Q: The target is an EthD family reductase from Sphingomonas.

Target sequence: MTTLVVTYPVKDGATFDVRYYVARHIPLAREKWTQYGLTSARALIPEGPGAAYFAIAILDFTDAAAADRAIESPEAAEVIGDVANFTDQPAVVTRCAER

Starting minibinder: EDEELDRLERKVRRLYDEFRREADRIKRKIRRGGRAGSREVREEYRRLYRKAVRDKREYKREARKHKSSRARRIVIGFFARLFLPLFLIFNHFR

Here is the predicted structure of the unmutated complex.
Amino acid sequence: MTTLVVTYPVKDGATFDVRYYVARHIPLAREKWTQYGLTSARALIPEGPGAAYFAIAILDFTDAAAADRAIESPEAAEVIGDVANFTDQPAVVTRCAER
Amino acid sequence: EDEELDRLERKVRRLYDEFRREADRIKRKIRRGGRAGSREVREEYRRLYRKAVRDKREYKREARKHKSSRARRIVIGFFARLFLPLFLIFNHFR
């Protein structure tokens, strides 16, 4: 199993639409990437003041090749391009292996 | 009219080409390496990305002034193609 941890760090002046992210973006990622082995997509919304991130997503794929196929897919332009609809900040993606 | 849509398409295409040139410069900086350059390059990319988001929003508003769906397809299509390469560069995907 390979996990992509997607973060959106808080920065001064940055905007983030949590409602769109949870209601539209995460479902879009599921819709487009399940065919490439996305097995779970969880949005983690930090609570309380002073949080370091607007949001964290945990995307589980069957393996590293599956994650690569999803990112390189024709559908990736739609999923990744959708980020501009909820934030003005680039996503930071960290590839993780479960131990 | 069709002439206005052709002008919009050319304008968006020129903007896309400018972003691609800037993204390619950033990609070459990443490939040449250097620890200090890595931090500076990330900030350069972040600025380019924020500009791309602002420009997309501006052109979406402009596209809504046209009656046909072609204007919206032009804007959405070019910007969708733009954000994927930017994402790949920033996150070191191949």

A: Every structure and binding outcome here is predicted rather than measured.

Q: What does the binder swap Val53Ile do?

A: It scores far below the starting design, which remains the current lead. Val53, in helix 2, rests against the target's Ala84 and Asp88, whereas the variant finds no reliable pose. The extra bulk may fit poorly there.

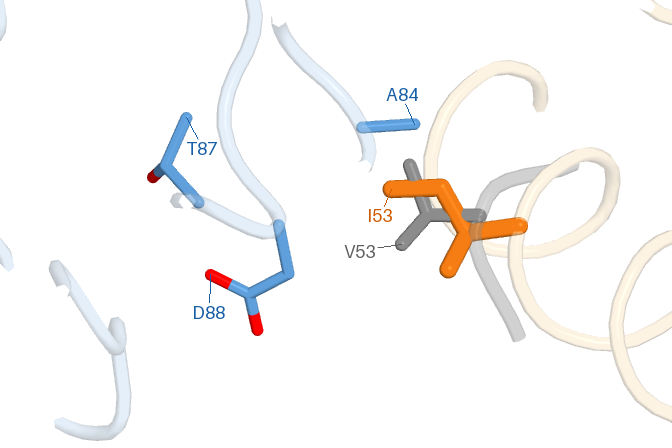
Val53Ile, with the old side chain gray, the new one orange, and target residues Ala84, Thr87 and Asp88 blue. Dashes in these pictures mark polar contacts in a single prediction; the text goes by what most predictions agree on, which may be fewer bonds.

Q: What about Arg46Val/Tyr49Phe/Phe83Trp?

A: Binding is far less likely, by the model. Originally, Arg46 in helix 2 hydrogen-bonds to target Gln89, Tyr49 lies along target Asp88 to Pro90, and Phe83 in helix 3 covers target Gly81 and Ala84. The variant cannot be placed with confidence, and no single swap can be blamed.

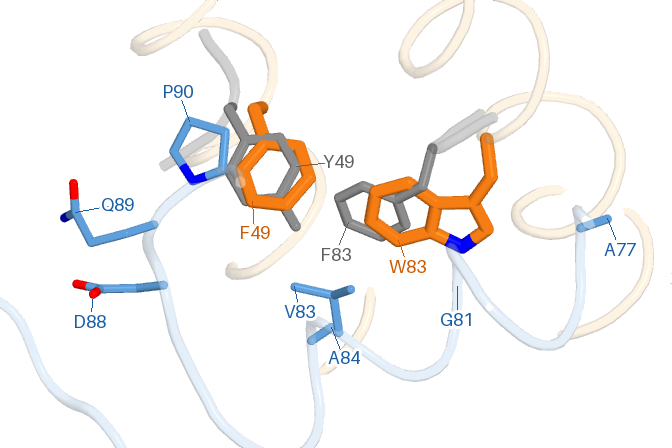
Tyr49Phe/Phe83Trp near target Gly81, Ala84, Asp88 and Pro90.

Q: And Asn91Ile, in the loop after helix 3?

A: It scores far below the current lead. Asn91 hydrogen-bonds to the backbone of target Ala91 and Val93; with isoleucine, no dependable pose emerges. A side chain branching so near the backbone may suit this loop badly.

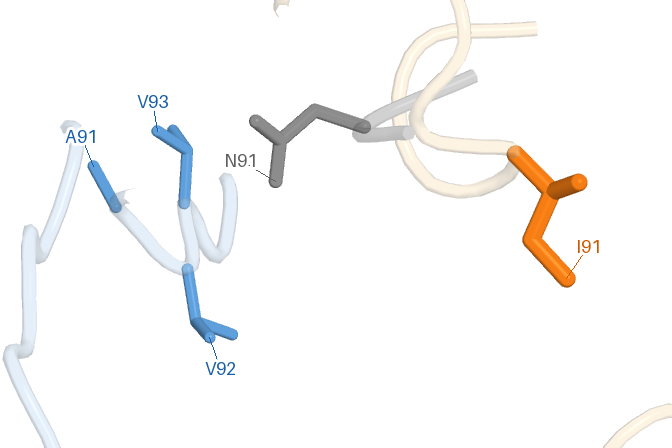
Asn91Ile, overlaid on the earlier design's pose, beside target Ala91, Val92 and Val93.

Q: How does Pro85Leu fare?

A: It scores above the start and becomes the current lead. Neither residue makes lasting target contact, but proline disrupts helices, so leucine plausibly steadies helix 3. Binder Lys56 moves its hydrogen bond from target Gly81 to Asn85, while Val53 and Phe90 let go of target Ala84 and Pro90, respectively.

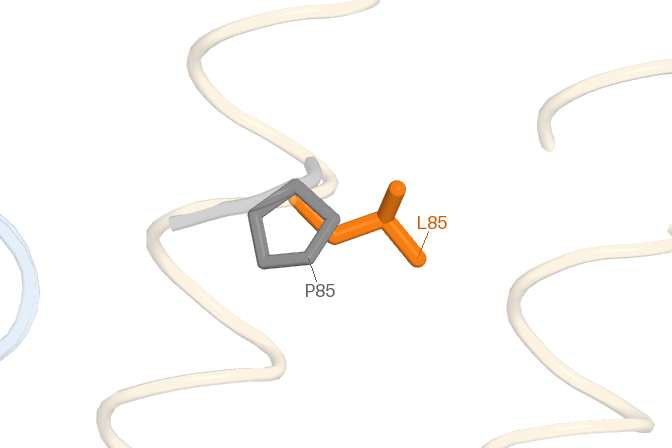
Pro85Leu, with no target residue near enough to draw.

Q: What happens with Tyr49Phe alone?

A: The design is more likely to bind, by the model, and the swap is kept. The ring still lies along target Asp88, Gln89 and Pro90 and now meets Val83, as does binder Phe83, though Lys56 loses its hydrogen bond. Shedding the hydroxyl probably lets the ring settle against that nonpolar valine.

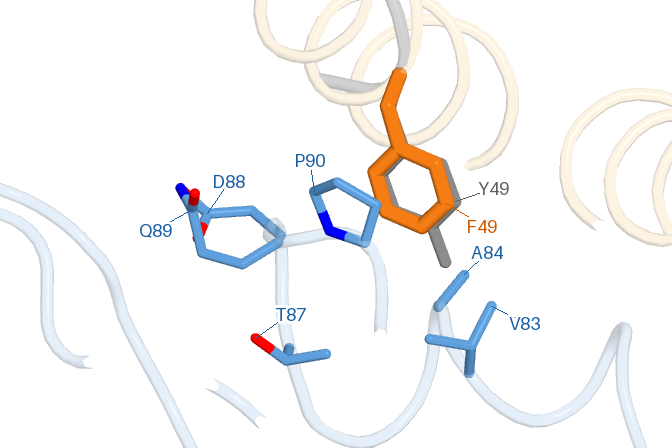
Tyr49Phe among target Val83, Asp88, Gln89 and Pro90.

Q: What comes of Tyr45His/Ala80Ile/Phe90Tyr?

A: This trial scores below the current lead. His45 and Ile80 keep their predecessors' contacts with target Pro90 and Ala77, respectively, while Tyr90 loses a faint touch on target Ala91 and Val92. Binder Phe83 also leaves target Gly81, but hydrogen bonds appear elsewhere, so the cause is unclear.

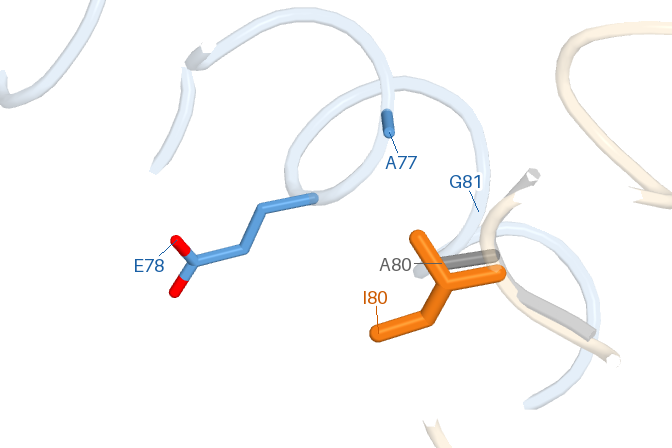
Ala80Ile beside target Ala77, Glu78 and Gly81.

Q: And Arg46Ala/Arg50Gln/Phe90Leu/Phe93Lys?

A: It scores about level, so the current lead stays. Ala46 touches target Pro90 instead of Lys11 and Gln89, and Gln50 exchanges a salt bridge to target Asp88 for a hydrogen bond to Gln89. Leu90 has no steady partner, and Lys93 only grazes target Asp68, where phenylalanine met Ile71. None of the replaced side chains seems essential.

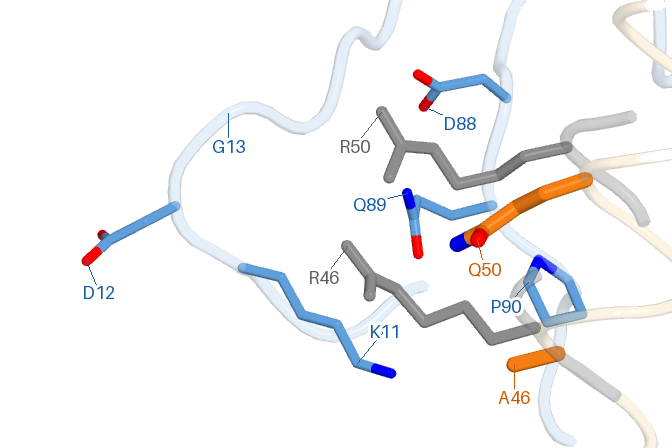
Arg46Ala/Arg50Gln near target Lys11, Asp88, Gln89 and Pro90.

Q: What does Asn91Phe do?

A: Binding is about as likely as before, by the model, and the swap is set aside. A hydrogen bond to the backbone of target Val93 gives way to packing against Leu4, Ile71 and Arg95, apparently an even trade.

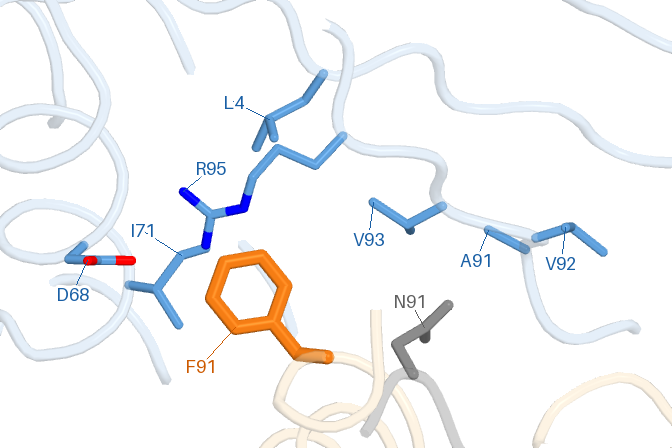
Asn91Phe with target Leu4, Ile71, Val93 and Arg95.

Q: How about Phe49Val/Phe87Glu/Asn91Tyr?

A: It falls far below the current lead, with no trustworthy pose. Valine removes the ring that spans target Val83 to Pro90, and tyrosine replaces the backbone-bonding asparagine. Glutamate puts a charge where Phe87 meets target Ile71, Ile80 and Val93, a likely mismatch with that greasy patch, though its effect is not isolated.

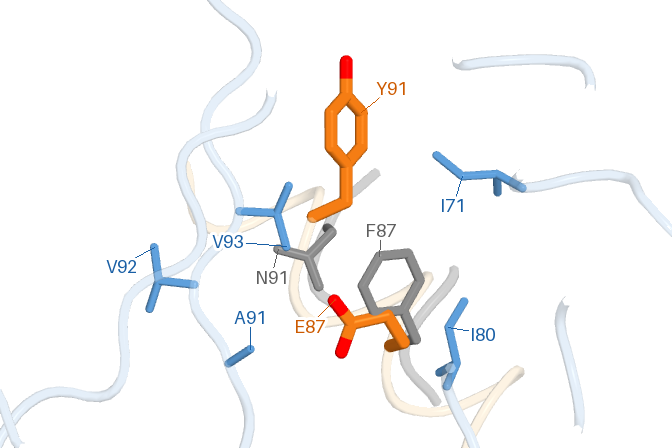
Phe87Glu/Asn91Tyr, overlaid on the earlier design's pose, near target Ile71, Ile80 and Val93.

Q: And Ile76Val, in helix 3?

A: It scores much the same and is not adopted. Neither side chain consistently reaches the target, which may explain the indifference.

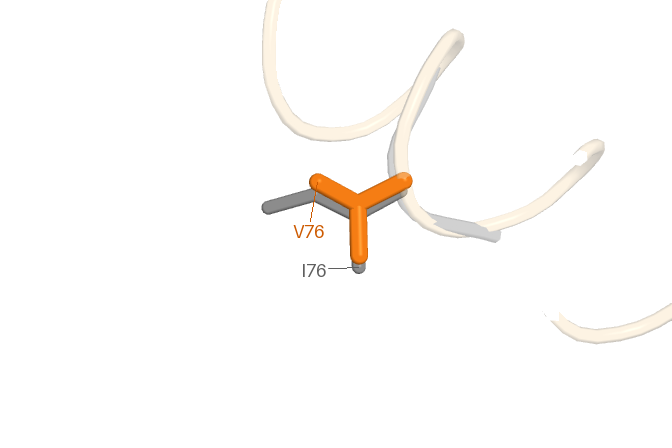
Ile76Val, with no target residue within drawing range.

Q: What follows from Leu15Ala/Lys60Asn/Ala80Gly?

A: This design is more likely to bind, by the model, and becomes the current lead. Positions 15 and 60, in helices 1 and 2, have no stable target contact. Ala80 leans on target Ala77, while glycine just brushes Ala77 and Gly81. Target Ala84 loses binder Lys56 but gains Val53 and a backbone hydrogen bond from Arg57, suggesting that the helices reseat slightly.

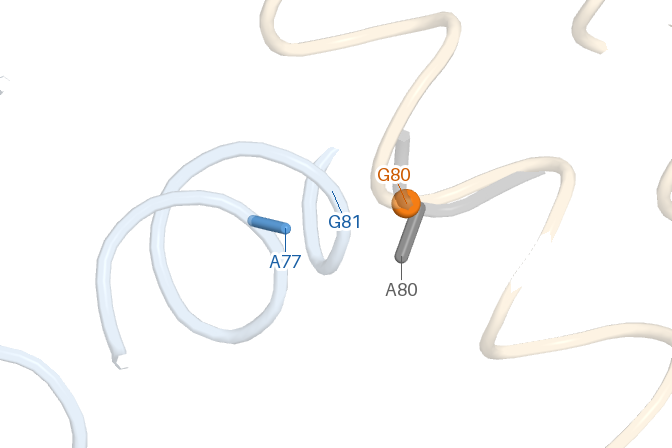
Ala80Gly opposite target Ala77 and Gly81.

Q: What about Arg46Asp/Phe83Val/Leu84Phe/Phe93Trp?

A: It scores far below the current lead. Asp46 turns a like-charge encounter with target Lys11 into a salt bridge, Phe84 adds target Ile80, and Trp93 trades target Val93 for Ile71. However, the valine at binder position 83 no longer reaches target Val83 or Ala84, and the hydrogen bonds from binder positions 46 and 57 disappear. Those losses may outweigh the gains.

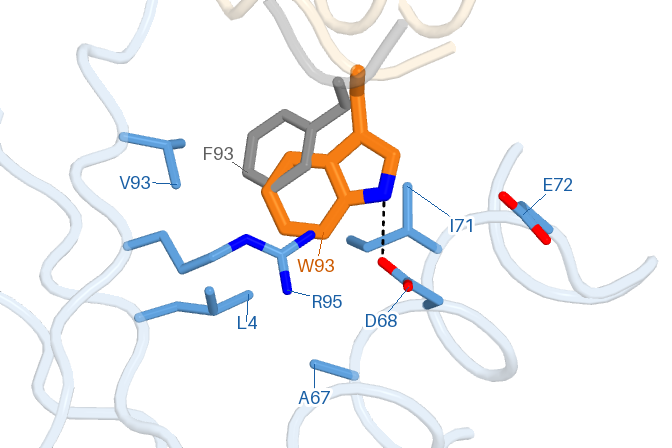
Phe93Trp near target Leu4, Ile71, Val93 and Arg95.

Q: And Phe83Met by itself?

A: The model makes it less likely to bind. Methionine retains target Gly81 and Val83 but misses Ala84. A broad ring probably covers these small helix residues better than a flexible chain.

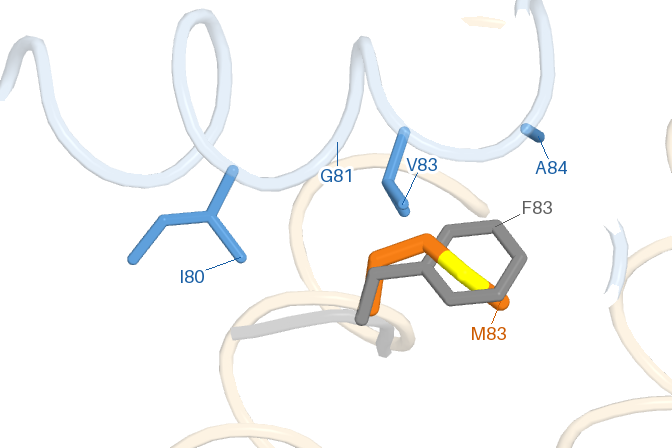
Phe83Met against target Ile80, Gly81, Val83 and Ala84.

Q: How does Val53Met/Phe83Trp/Phe93Trp do?

A: It lands far below the current lead. Met53 and Trp83 keep the same target partners, and Trp93 shifts from target Val93 to Ile71. Binder Arg57 loses its hydrogen bond to target Ala84, so the larger side chains may disturb a close fit.

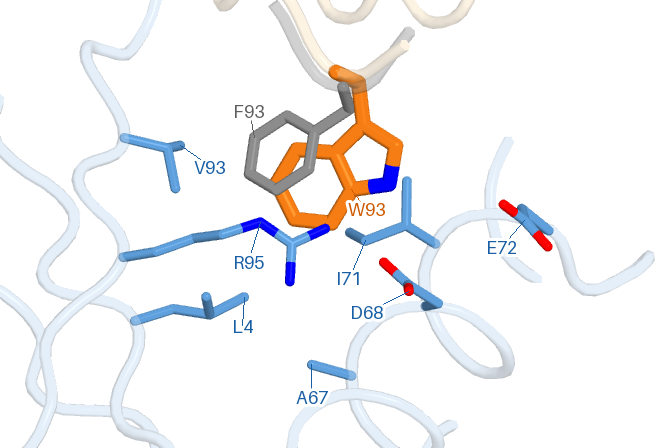
Phe93Trp beside target Leu4, Asp68, Ile71 and Arg95.

Q: What does Asn91Phe do on the current lead?

A: Again the score hardly moves, and asparagine stays. The ring keeps contact with target Val93 and adds Leu4, Ile71 and Arg95, seemingly just offsetting the lost hydrogen bond.

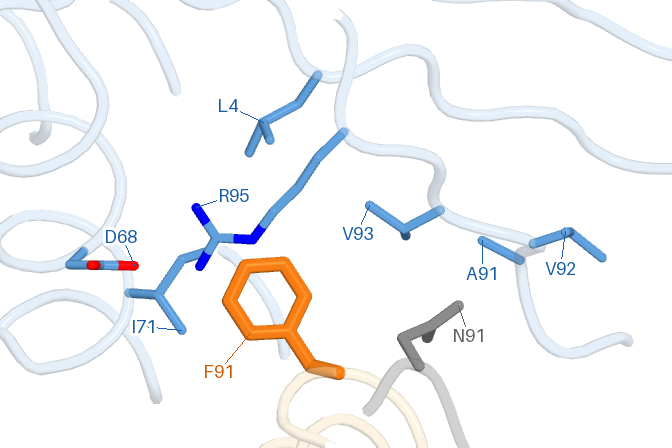
Asn91Phe among target Leu4, Ile71, Val93 and Arg95.

Q: And Arg50Lys/Leu84Phe/Phe87Leu/Phe90Gln?

A: It is less likely to bind, by the model. Lys50 settles against target Asp88, and Gln90 trades packing on target Val92 for a backbone hydrogen bond to Ala91. Phe84 leaves target Ala76 and Ala77 for Ile71, which Leu87 gives up while only skimming target Ile80 and Val93. Binder Arg46 and Asn91 also lose hydrogen bonds. Thinner coverage of the nonpolar patch may contribute.

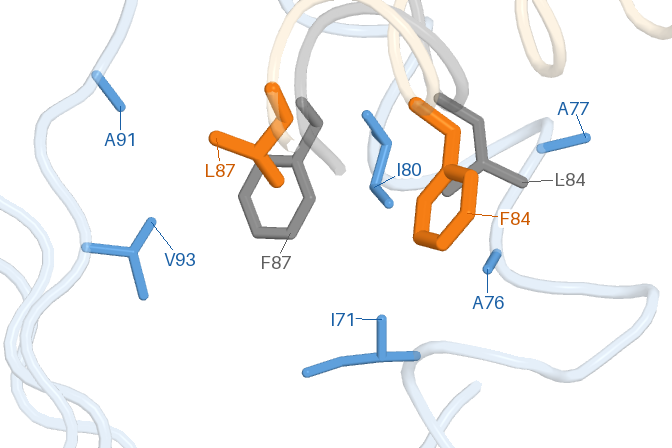
Leu84Phe/Phe87Leu near target Ile71, Ala76, Ala77, Ile80 and Val93.

Q: What about Arg94Gln, at the binder's C-terminus?

A: It roughly ties with the current lead and is left out. Neither residue holds a steady target contact, so the charge seems to matter little.

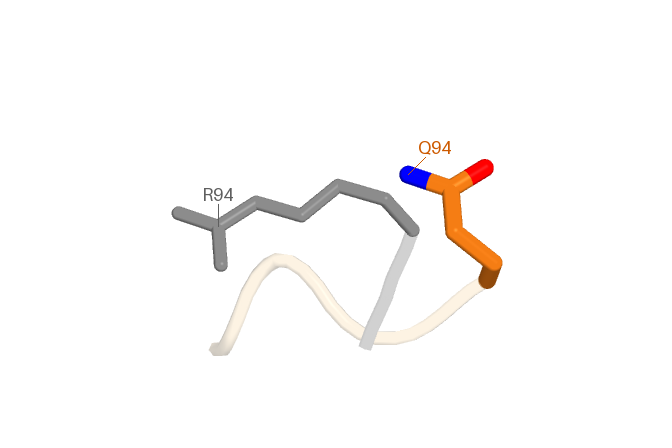
Arg94Gln, with no target residue close enough to show.

Q: How does Asp55Lys/Glu58Ala/Ile76Val/Asn91Phe fare?

A: It scores above the current lead and replaces it. Positions 55, 58 and 76 make no regular target contact before or after. Phe91 gives up the hydrogen bond and nestles against target Leu4, Ile71 and Val93. Binder Lys56 gains target Ala84, Phe83 gains target Ile80, and the His92 backbone hydrogen-bonds to target Arg95. Since Ile76Val and Asn91Phe are each neutral alone, the benefit may come from the charge changes in helix 2 or from the combination.

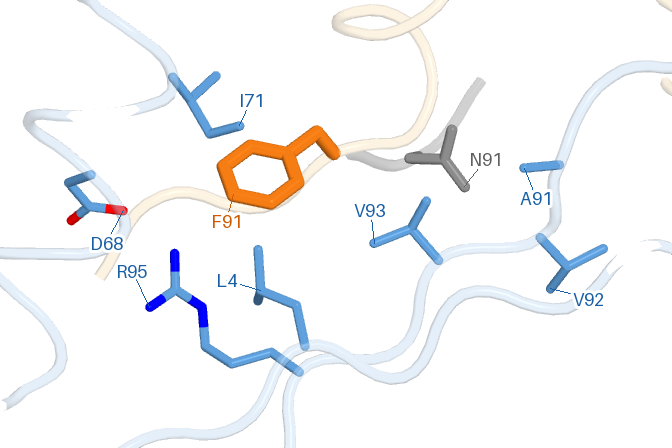
Asn91Phe facing target Leu4, Ile71, Val93 and Arg95.

Q: Which design is best overall?

A: That one, which scores far above the start and carries Leu15Ala/Tyr49Phe/Asp55Lys/Glu58Ala/Lys60Asn/Ile76Val/Ala80Gly/Pro85Leu/Asn91Phe.

Final sequence: EDEELDRLERKVRRAYDEFRREADRIKRKIRRGGRAGSREVREEYRRLFRKAVRKKRAYNREARKHKSSRARRIVVGFFGRLFLLLFLIFFHFR

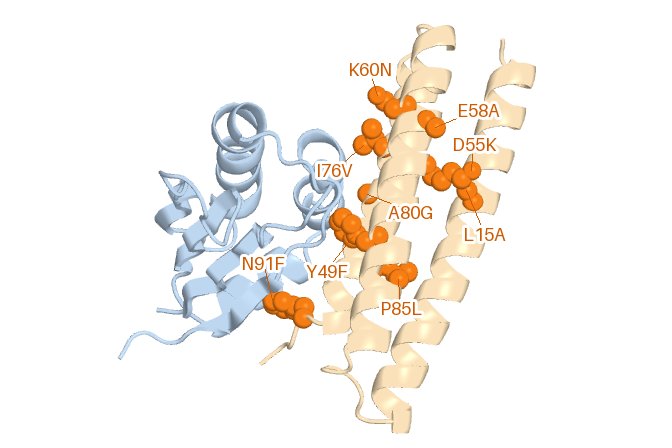
The final complex, with the target pale blue, the binder pale orange, and side chains that differ from the start as orange spheres.

Q: What does this target want from a binder?

A: The predictions favor closely fitted nonpolar side chains. In binder helix 2, that means Phe49 against target Val83 and the Asp88 to Pro90 loop, with a compact Val53 beside target Ala84 and Asp88. In helix 3, Phe83 covers the target helix around Gly81, Leu84 meets target Ala76 and Ala77, and Phe87 sits on target Ile71, Ile80 and Val93. Binder Arg57 adds hydrogen bonds to the target backbone, and position 91 accepts asparagine or phenylalanine.

Single swaps in the binder argue against proline at 85, tyrosine at 49, isoleucine at 53 or 91, and methionine at 83. With less certainty, combined swaps argue against shrinking Phe49, resizing Phe83, or making Phe87 smaller or charged.